# Mutating a minibinder against a DUF1971 domain-containing protein

Target, a DUF1971 domain-containing protein from Sphingorhabdus profundilacus: MSCAVWRDYGHIPSDDFLMSHVQGYTLPVNAACYRTLGPWNTDEIPTGLKGQHQLKAGSWAVIKILSGKIDFVWDDESAKPAITLEARMELTVPPLVLHHLVPDGPVAMTLSFYREGQTV

Starting binder, 69 residues: QSYAEELKEGLKELMEEYEKKGKVSEELKEDFEEAIELVEKGEPFSRKLKKVLKRLPDVPDFFYIFLNQ

Predicted complex (target, then binder):
Amino acid sequence: MSCAVWRDYGHIPSDDFLMSHVQGYTLPVNAACYRTLGPWNTDEIPTGLKGQHQLKAGSWAVIKILSGKIDFVWDDESAKPAITLEARMELTVPPLVLHHLVPDGPVAMTLSFYREGQTV
Amino acid sequence: QSYAEELKEGLKELMEEYEKKGKVSEELKEDFEEAIELVEKGEPFSRKLKKVLKRLPDVPDFFYIFLNQ
Repeated sequence: MSCAVWRDYGHIPSDDFLMSHVQGYTLPVNAACYRTLGPWNTDEIPTGLKGQHQLKAGSWAVIKILSGKIDFVWDDESAKPAITLEARMELTVPPLVLHHLVPDGPVAMTLSFYREGQTV
Repeated sequence: QSYAEELKEGLKELMEEYEKKGKVSEELKEDFEEAIELVEKGEPFSRKLKKVLKRLPDVPDFFYIFLNQ
């Protein structure tokens, strides 16, 4: 499947590959989005995302980069390497894992919050 | 179009949700309204926001990303 939208005449990415998923976590099938924030440019990113924080049990988030880039740092004991999130990349953030964002030049991004299904 | 609008709308929705459940005292309502006003004015709101959030049993993670200062 091809789409001729850039200068690489020998290789054309598919529209089905709009977001590159960073290896790691995936949303549970019962998770539902309850709020999407952004798009934010660099100056609009809430400061709380740049300090160490975590999601509550049963809560997930998805970071999507629309343009530019931003660094994502895992602050837990897993020793996972920091990730440079670039345009067309998304990262799923699991509950209970400390992390933070580090601005690295201009970026445009969105953040979506999810909650796992549960009995009320 | 900063995060202030998103936070303000979220606080109004949260207050309305808990008011419908009968779980917002007059003091808590005043704290909600003050937090909303601080956000609208662009004034430091983190302390008032924390005060509101700690009084509620189930607060979406969305609100905690705005705690800074």

The site combines target strand residues Tyr34, Arg35, Leu37 and Phe113, a helical stretch around target Gly48 and Leu49, and neighboring loops carrying target Pro46 and Lys56. The binder meets it mainly through its fourth helix (Asp61 to Phe66), with Glu6 and Glu13 reaching in from the first.

All structures and binding effects here, however plausible, are computed rather than measured. Each trial mutates the current lead, initially the starting binder. Residues belong to the binder unless marked as the target's.

## F62L and I65T

Problem: What is the predicted binding outcome of F62L with I65T?

Solution: No meaningful shift, so neither is kept. Leu62 trades target Leu37 for Tyr34, and the more polar Thr65 loses target Phe113. Phe66 picks up target Leu37 and the binder's tail gains contacts, which may compensate.

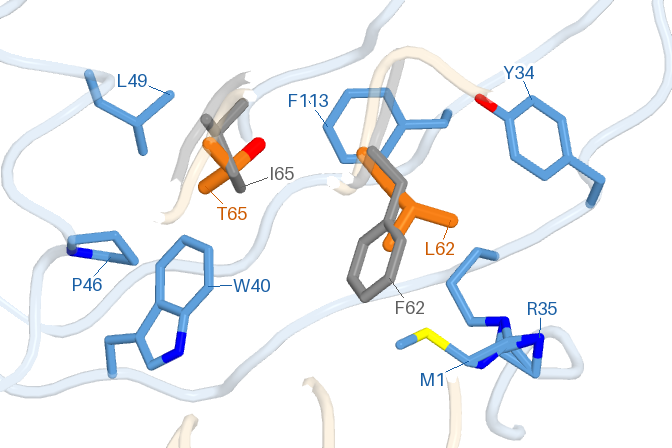
F62L and I65T near target Tyr34, Arg35, Pro46, Leu49 and Phe113, with old side chains gray, new ones orange and target residues blue. Each close-up shows one of several predicted models, with close polar atoms joined by dashes; the text follows the consensus of the predictions, so the two can differ.

## E6I and D58E

Problem: Relative to the current lead, would E6I with D58E be expected to raise or lower binding?

Solution: Lower it, most likely. Ile6 still rests on target Leu37, but Glu58 loses a faint touch on target Arg115, and Ile65's backbone hydrogen bond to target Gly48 disappears. Either mutation could be responsible, and both are dropped.

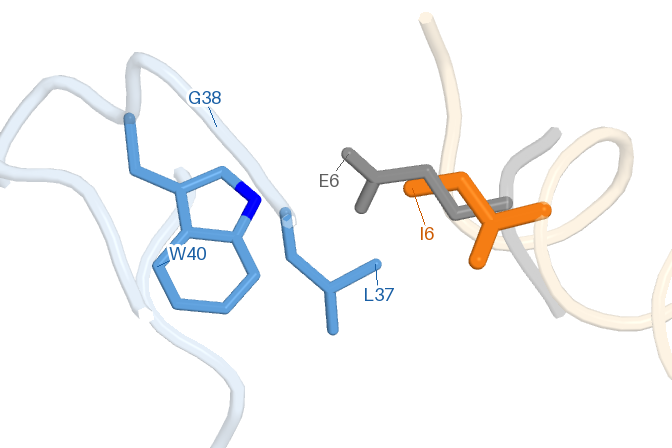
E6I beside target Leu37, Gly38 and Trp40.

## Y3F and D61G

Problem: Do Y3F and D61G leave predicted binding unchanged?

Solution: No, it falls sharply, and no reliable bound arrangement emerges. Tyr3 only grazes the target, whereas Asp61 hydrogen-bonds to target Tyr34, Lys56 and Ser59. Losing its side chain is the likelier cause, though not isolated here.

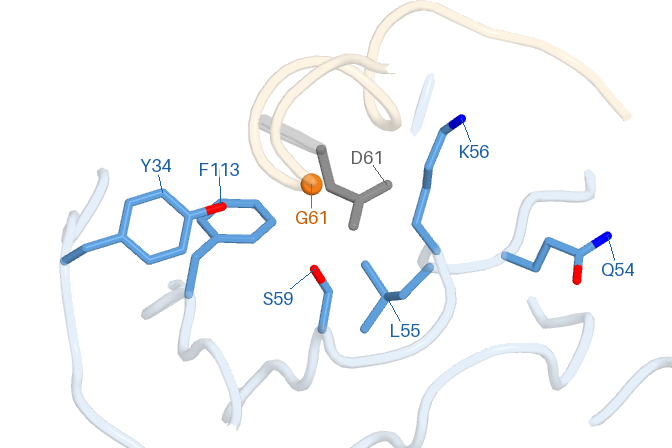
D61G among target Tyr34, Leu55, Lys56, Ser59 and Phe113.

## P60I and Y64K

Problem: Suppose someone swaps in P60I and Y64K. Would that be a predicted upgrade?

Solution: No, a large downgrade, with the binder's placement uncertain. In the lead, Pro60 lies against target Tyr34 and Tyr64 hydrogen-bonds to target Lys56. Losing proline's rigidity or placing lysine beside lysine could each hurt.

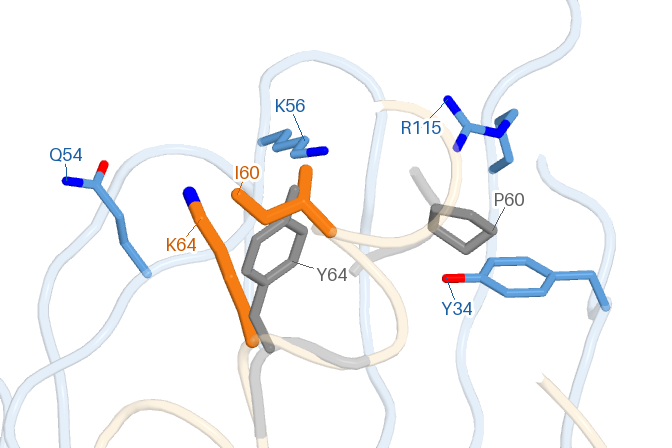
P60I and Y64K laid onto the earlier design's pose, near target Tyr34 and Lys56.

## E13D

Problem: What does E13D do to predicted binding?

Solution: Nothing appreciable, and Glu13 stays. The shorter aspartate keeps the salt bridge to target Arg35, suggesting that either acid can reach this flexible partner.

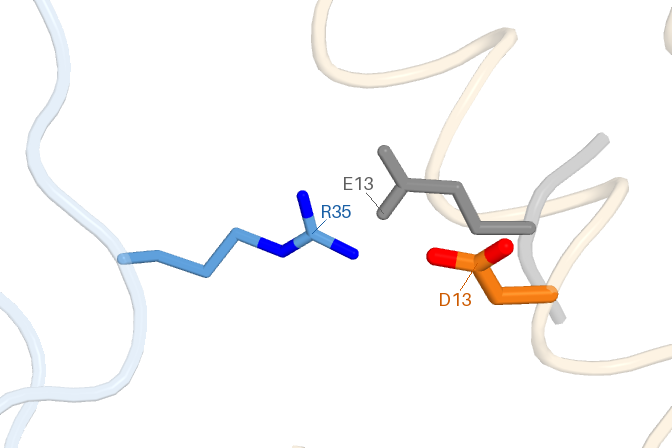
E13D beside target Arg35.

## I65V and N68P

Problem: Would I65V with N68P be expected to raise or lower binding?

Solution: Raise it greatly, and both enter the current lead. Val65 keeps isoleucine's contacts with target Pro46, Gly48, Leu49 and Phe113, while Pro68, like asparagine, merely brushes target Thr47.

The gains appear nearby: Asp61 forms a salt bridge with target Lys56, Phe62 reaches target Tyr34, and Phe66 reaches target Leu37, although Tyr64 stops packing against target Lys56. A smaller side chain and a stiffer tail may seat the helix better, but their shares cannot be separated.

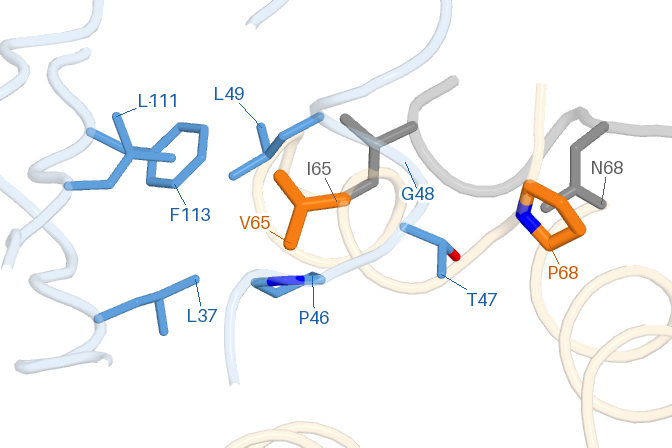
I65V and N68P near target Pro46, Thr47, Gly48, Leu49 and Phe113.

## G10W and D61W

Problem: Is predicted binding unchanged by G10W with D61W?

Solution: No, it drops steeply, leaving no dependable pose. Gly10 sits just by target Arg35, where tryptophan may not fit, and Trp61 cannot reproduce aspartate's charge pairing with target Lys56. Both are discarded.

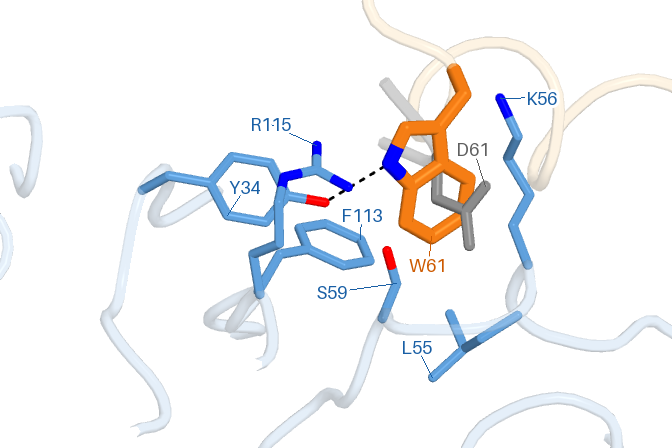
D61W among target Tyr34, Leu55, Lys56, Ser59 and Phe113.

## Q1Y and F62W

Problem: Suppose Q1Y and F62W go in. Is an upgrade expected?

Solution: No, a downgrade. Position 1 stays off the target, and Trp62 keeps phenylalanine's partners. Gln69 gains a hydrogen bond to target Gly48, but Glu6 loses its hold on target Leu37, Gly38 and Trp40, perhaps displaced by the larger ring.

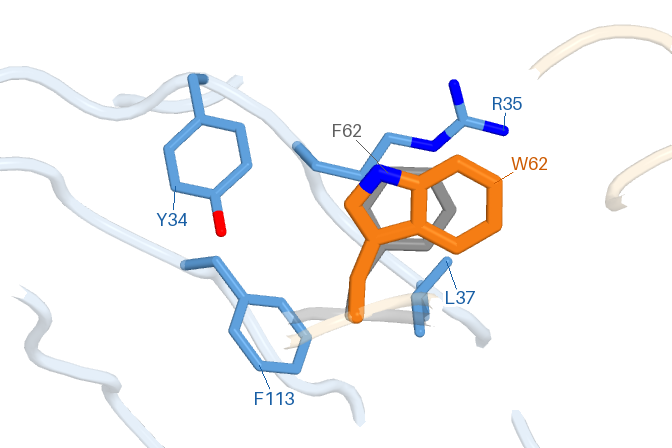
F62W against target Tyr34, Arg35, Leu37 and Phe113.

## K51E

Problem: What is the computed binding outcome of K51E?

Solution: No real shift, so Lys51 remains. Neither residue at this third-helix position makes lasting target contact, which probably explains why reversing the charge matters little.

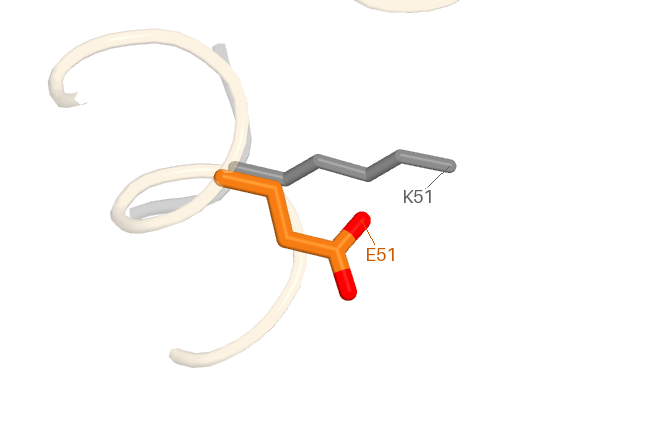
K51E, with no target residue close enough to draw.

## L67Q

Problem: Against the current lead, should L67Q raise or lower predicted binding?

Solution: Lower it, and by a lot. Leu67 only skims target Thr47 and Gly48; Gln67 skims just the latter, and Gln69 loses target Gly51. These small changes hardly explain the drop, though leucine may help position the tail.

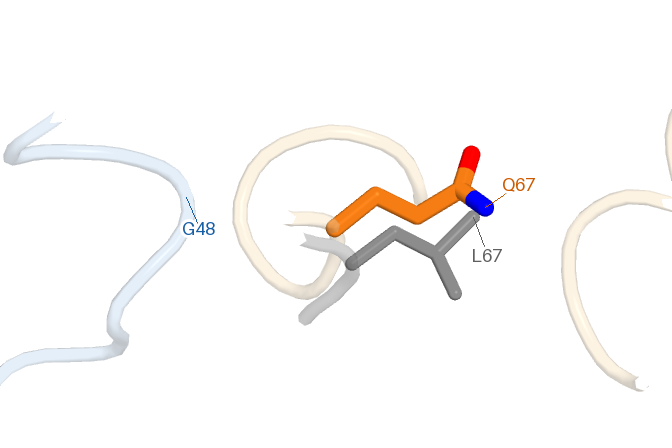
L67Q beside target Gly48.

## F66L

Problem: Does F66L leave modelled binding unchanged?

Solution: No, it goes far down. Phe66 spans target Leu37 and Pro46, while leucine reaches only the former. Also lost are the Glu6 bond to target Trp40, the Asp61 salt bridge and the Val65 backbone bond, suggesting that the ring braces the wider interface.

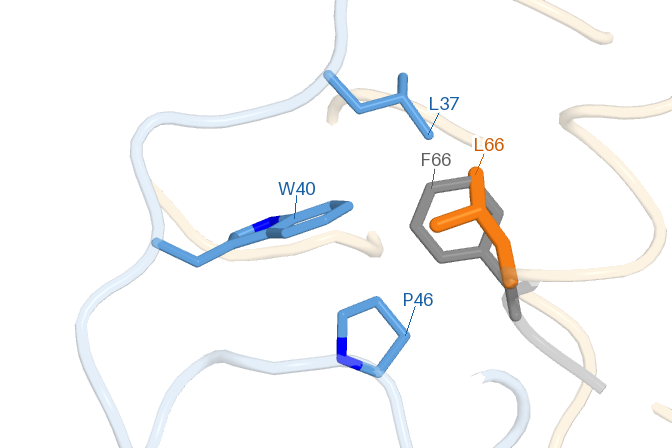
F66L near target Leu37, Trp40 and Pro46.

## P60S and L67F

Problem: Would swapping in P60S and L67F be a predicted upgrade?

Solution: No, a major downgrade. Ser60 still meets target Tyr34, and Phe67 remains at the margin. However, Asp61 loses its salt bridge, Phe62 loses target Tyr34, and Phe66 loses target Leu37. Either mutation might unsettle the helix between them.

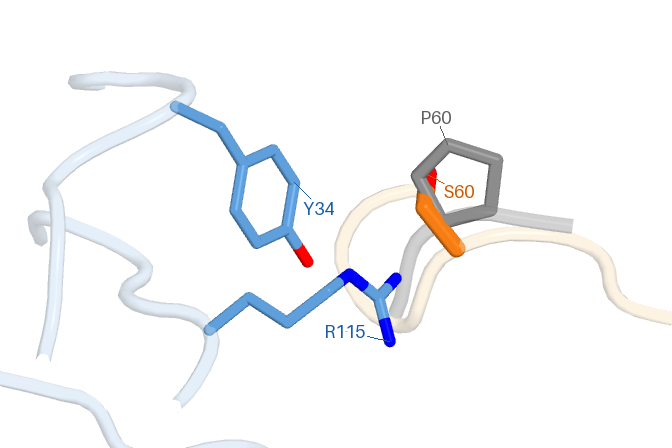
P60S near target Tyr34 and Arg115.

## Y3A

Problem: What is the predicted effect of Y3A on binding?

Solution: An improvement, and Ala3 joins the current lead. Tyr3 lies against target Pro46, whereas alanine only grazes target Glu44. A lost contact does not explain a gain, but the ring may crowd a patch that Val65 and Phe66 already use.

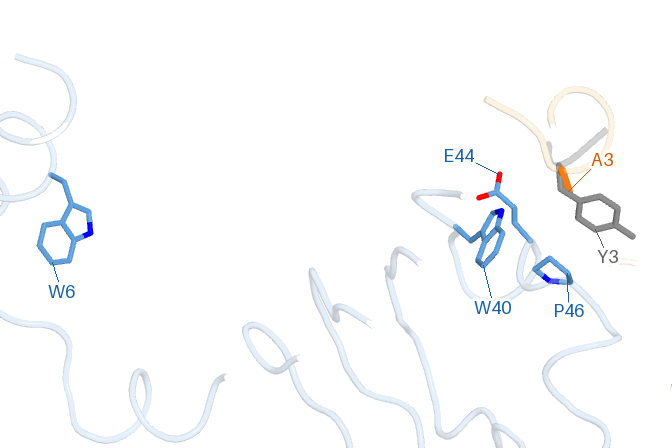
Y3A near target Trp40, Glu44 and Pro46.

## V65I and P68N

Problem: Would V65I with P68N be expected to raise or lower the current lead's binding?

Solution: Lower it, most likely, so Val65 and Pro68 stay. The restored residues touch the same partners, but the Asp61 salt bridge and the added Phe62 and Phe66 contacts vanish. This supports an indirect benefit from the valine and proline pair.

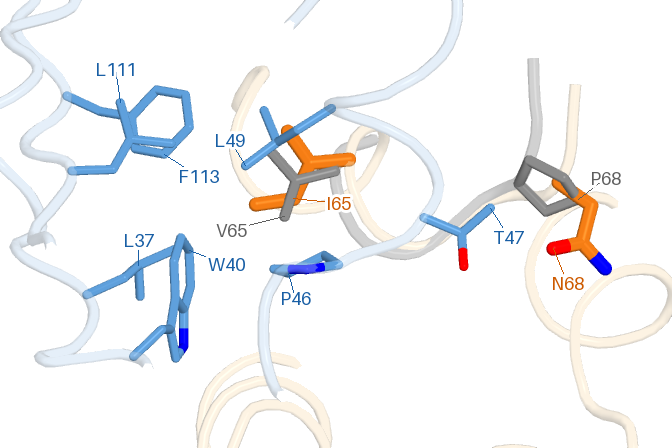
V65I and P68N near target Pro46, Thr47, Leu49 and Phe113.

## E6S and D61V

Problem: Do E6S and D61V leave computed binding where it is?

Solution: No, it plunges, and no trustworthy pose remains. Serine is probably too short for Glu6's hydrogen bonds to target Gly38 and Trp40, and valine lacks Asp61's polar group. Every Asp61 replacement fares badly, though always alongside another mutation.

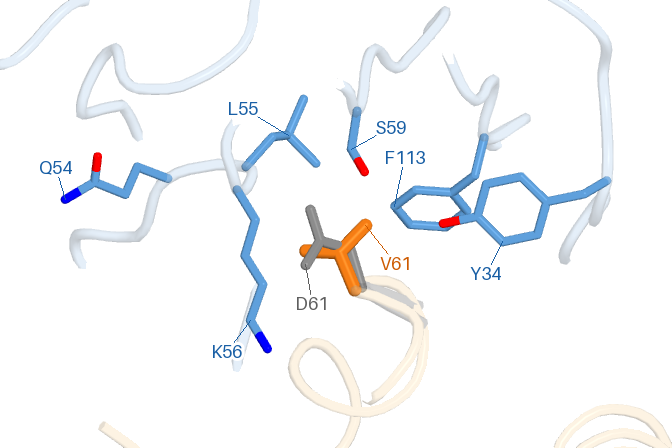
D61V among target Tyr34, Leu55, Lys56, Ser59 and Phe113.

## V65F and P68S

Problem: Suppose someone introduces V65F and P68S. Would binding be expected to improve?

Solution: No, a large downgrade. Phe65 leaves target Pro46 and reaches target His53 and Leu111, while Ser68 stays peripheral. Asp61 loses its salt bridge and target Phe113, and Phe62 loses target Tyr34. Extra bulk or a looser tail may shift the helix.

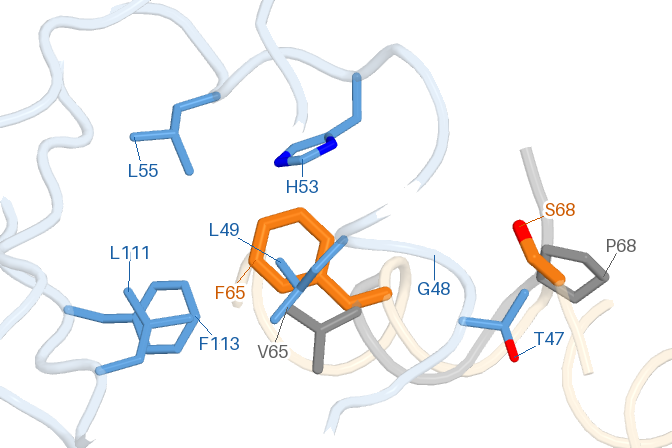
V65F and P68S near target Thr47, Leu49, His53, Leu111 and Phe113.

## L14F

Problem: How does predicted binding respond to L14F?

Solution: With a reduction, so Leu14 stays. Neither side chain steadily touches the target, so contacts offer no explanation; the ring may disturb the binder's own packing.

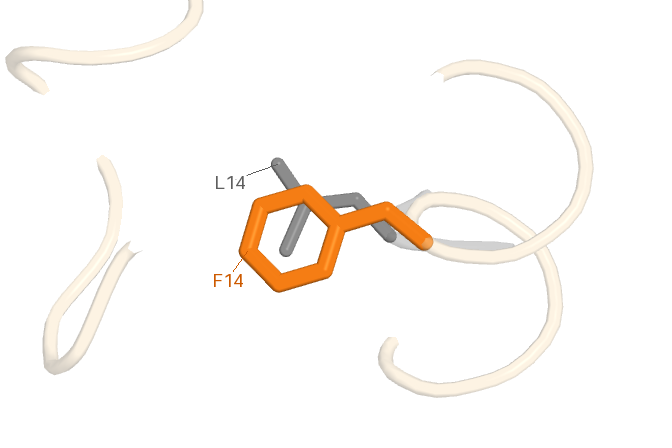
L14F, with no target residue near enough to show.

## E19K

Problem: Would E19K be expected to raise or lower binding?

Solution: Neither, most likely, and Glu19 is retained. This first-helix position stays clear of the target with either charge.

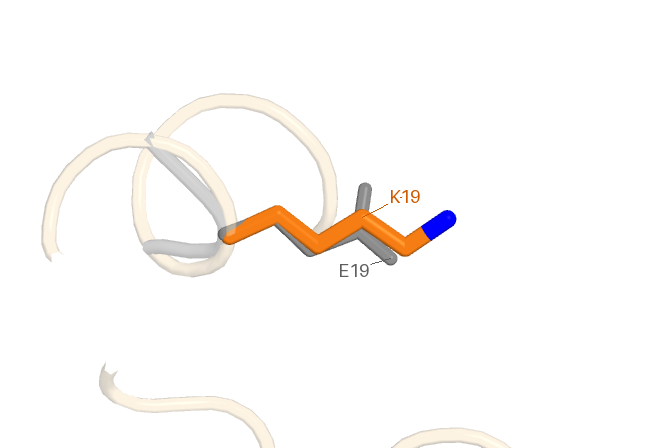
E19K, with no target residue in drawing range.

## The resulting design

The best design overall carries Y3A, I65V and N68P: QSAAEELKEGLKELMEEYEKKGKVSEELKEDFEEAIELVEKGEPFSRKLKKVLKRLPDVPDFFYVFLPQ

Its predicted binding is far better than the starting binder's, and its interface is modelled with confidence.

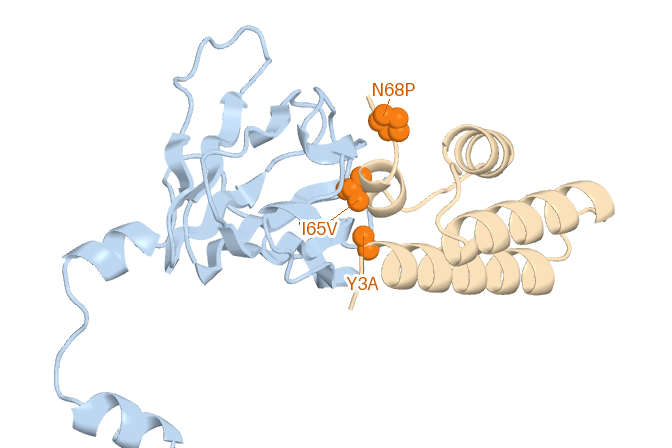
The final complex, with the target pale blue, the binder pale orange and side chains that differ from the start as orange spheres.

## What this target wants

The predictions favor a polar anchor beside a closely fitted hydrophobic patch. Asp61 is the anchor, bonding to target Tyr34, Lys56 and Ser59. Phe62 and Phe66 lay aromatic rings across the surface from target Tyr34 to Pro46, while compact Val65, paired with Pro68, fits against target Leu49 and Phe113. At the edges, the predictions favor Glu6 for hydrogen bonds to target Gly38 and Trp40, either acid at 13 for target Arg35, and small alanine at 3.

They argue against leucine at 66, glutamine at 67 and phenylalanine at 14. On the weaker evidence of paired mutations, they also discourage replacing Pro60 or Asp61 and enlarging 62 or 65. Charge reversals away from the site, at 19 and 51, make little predicted difference.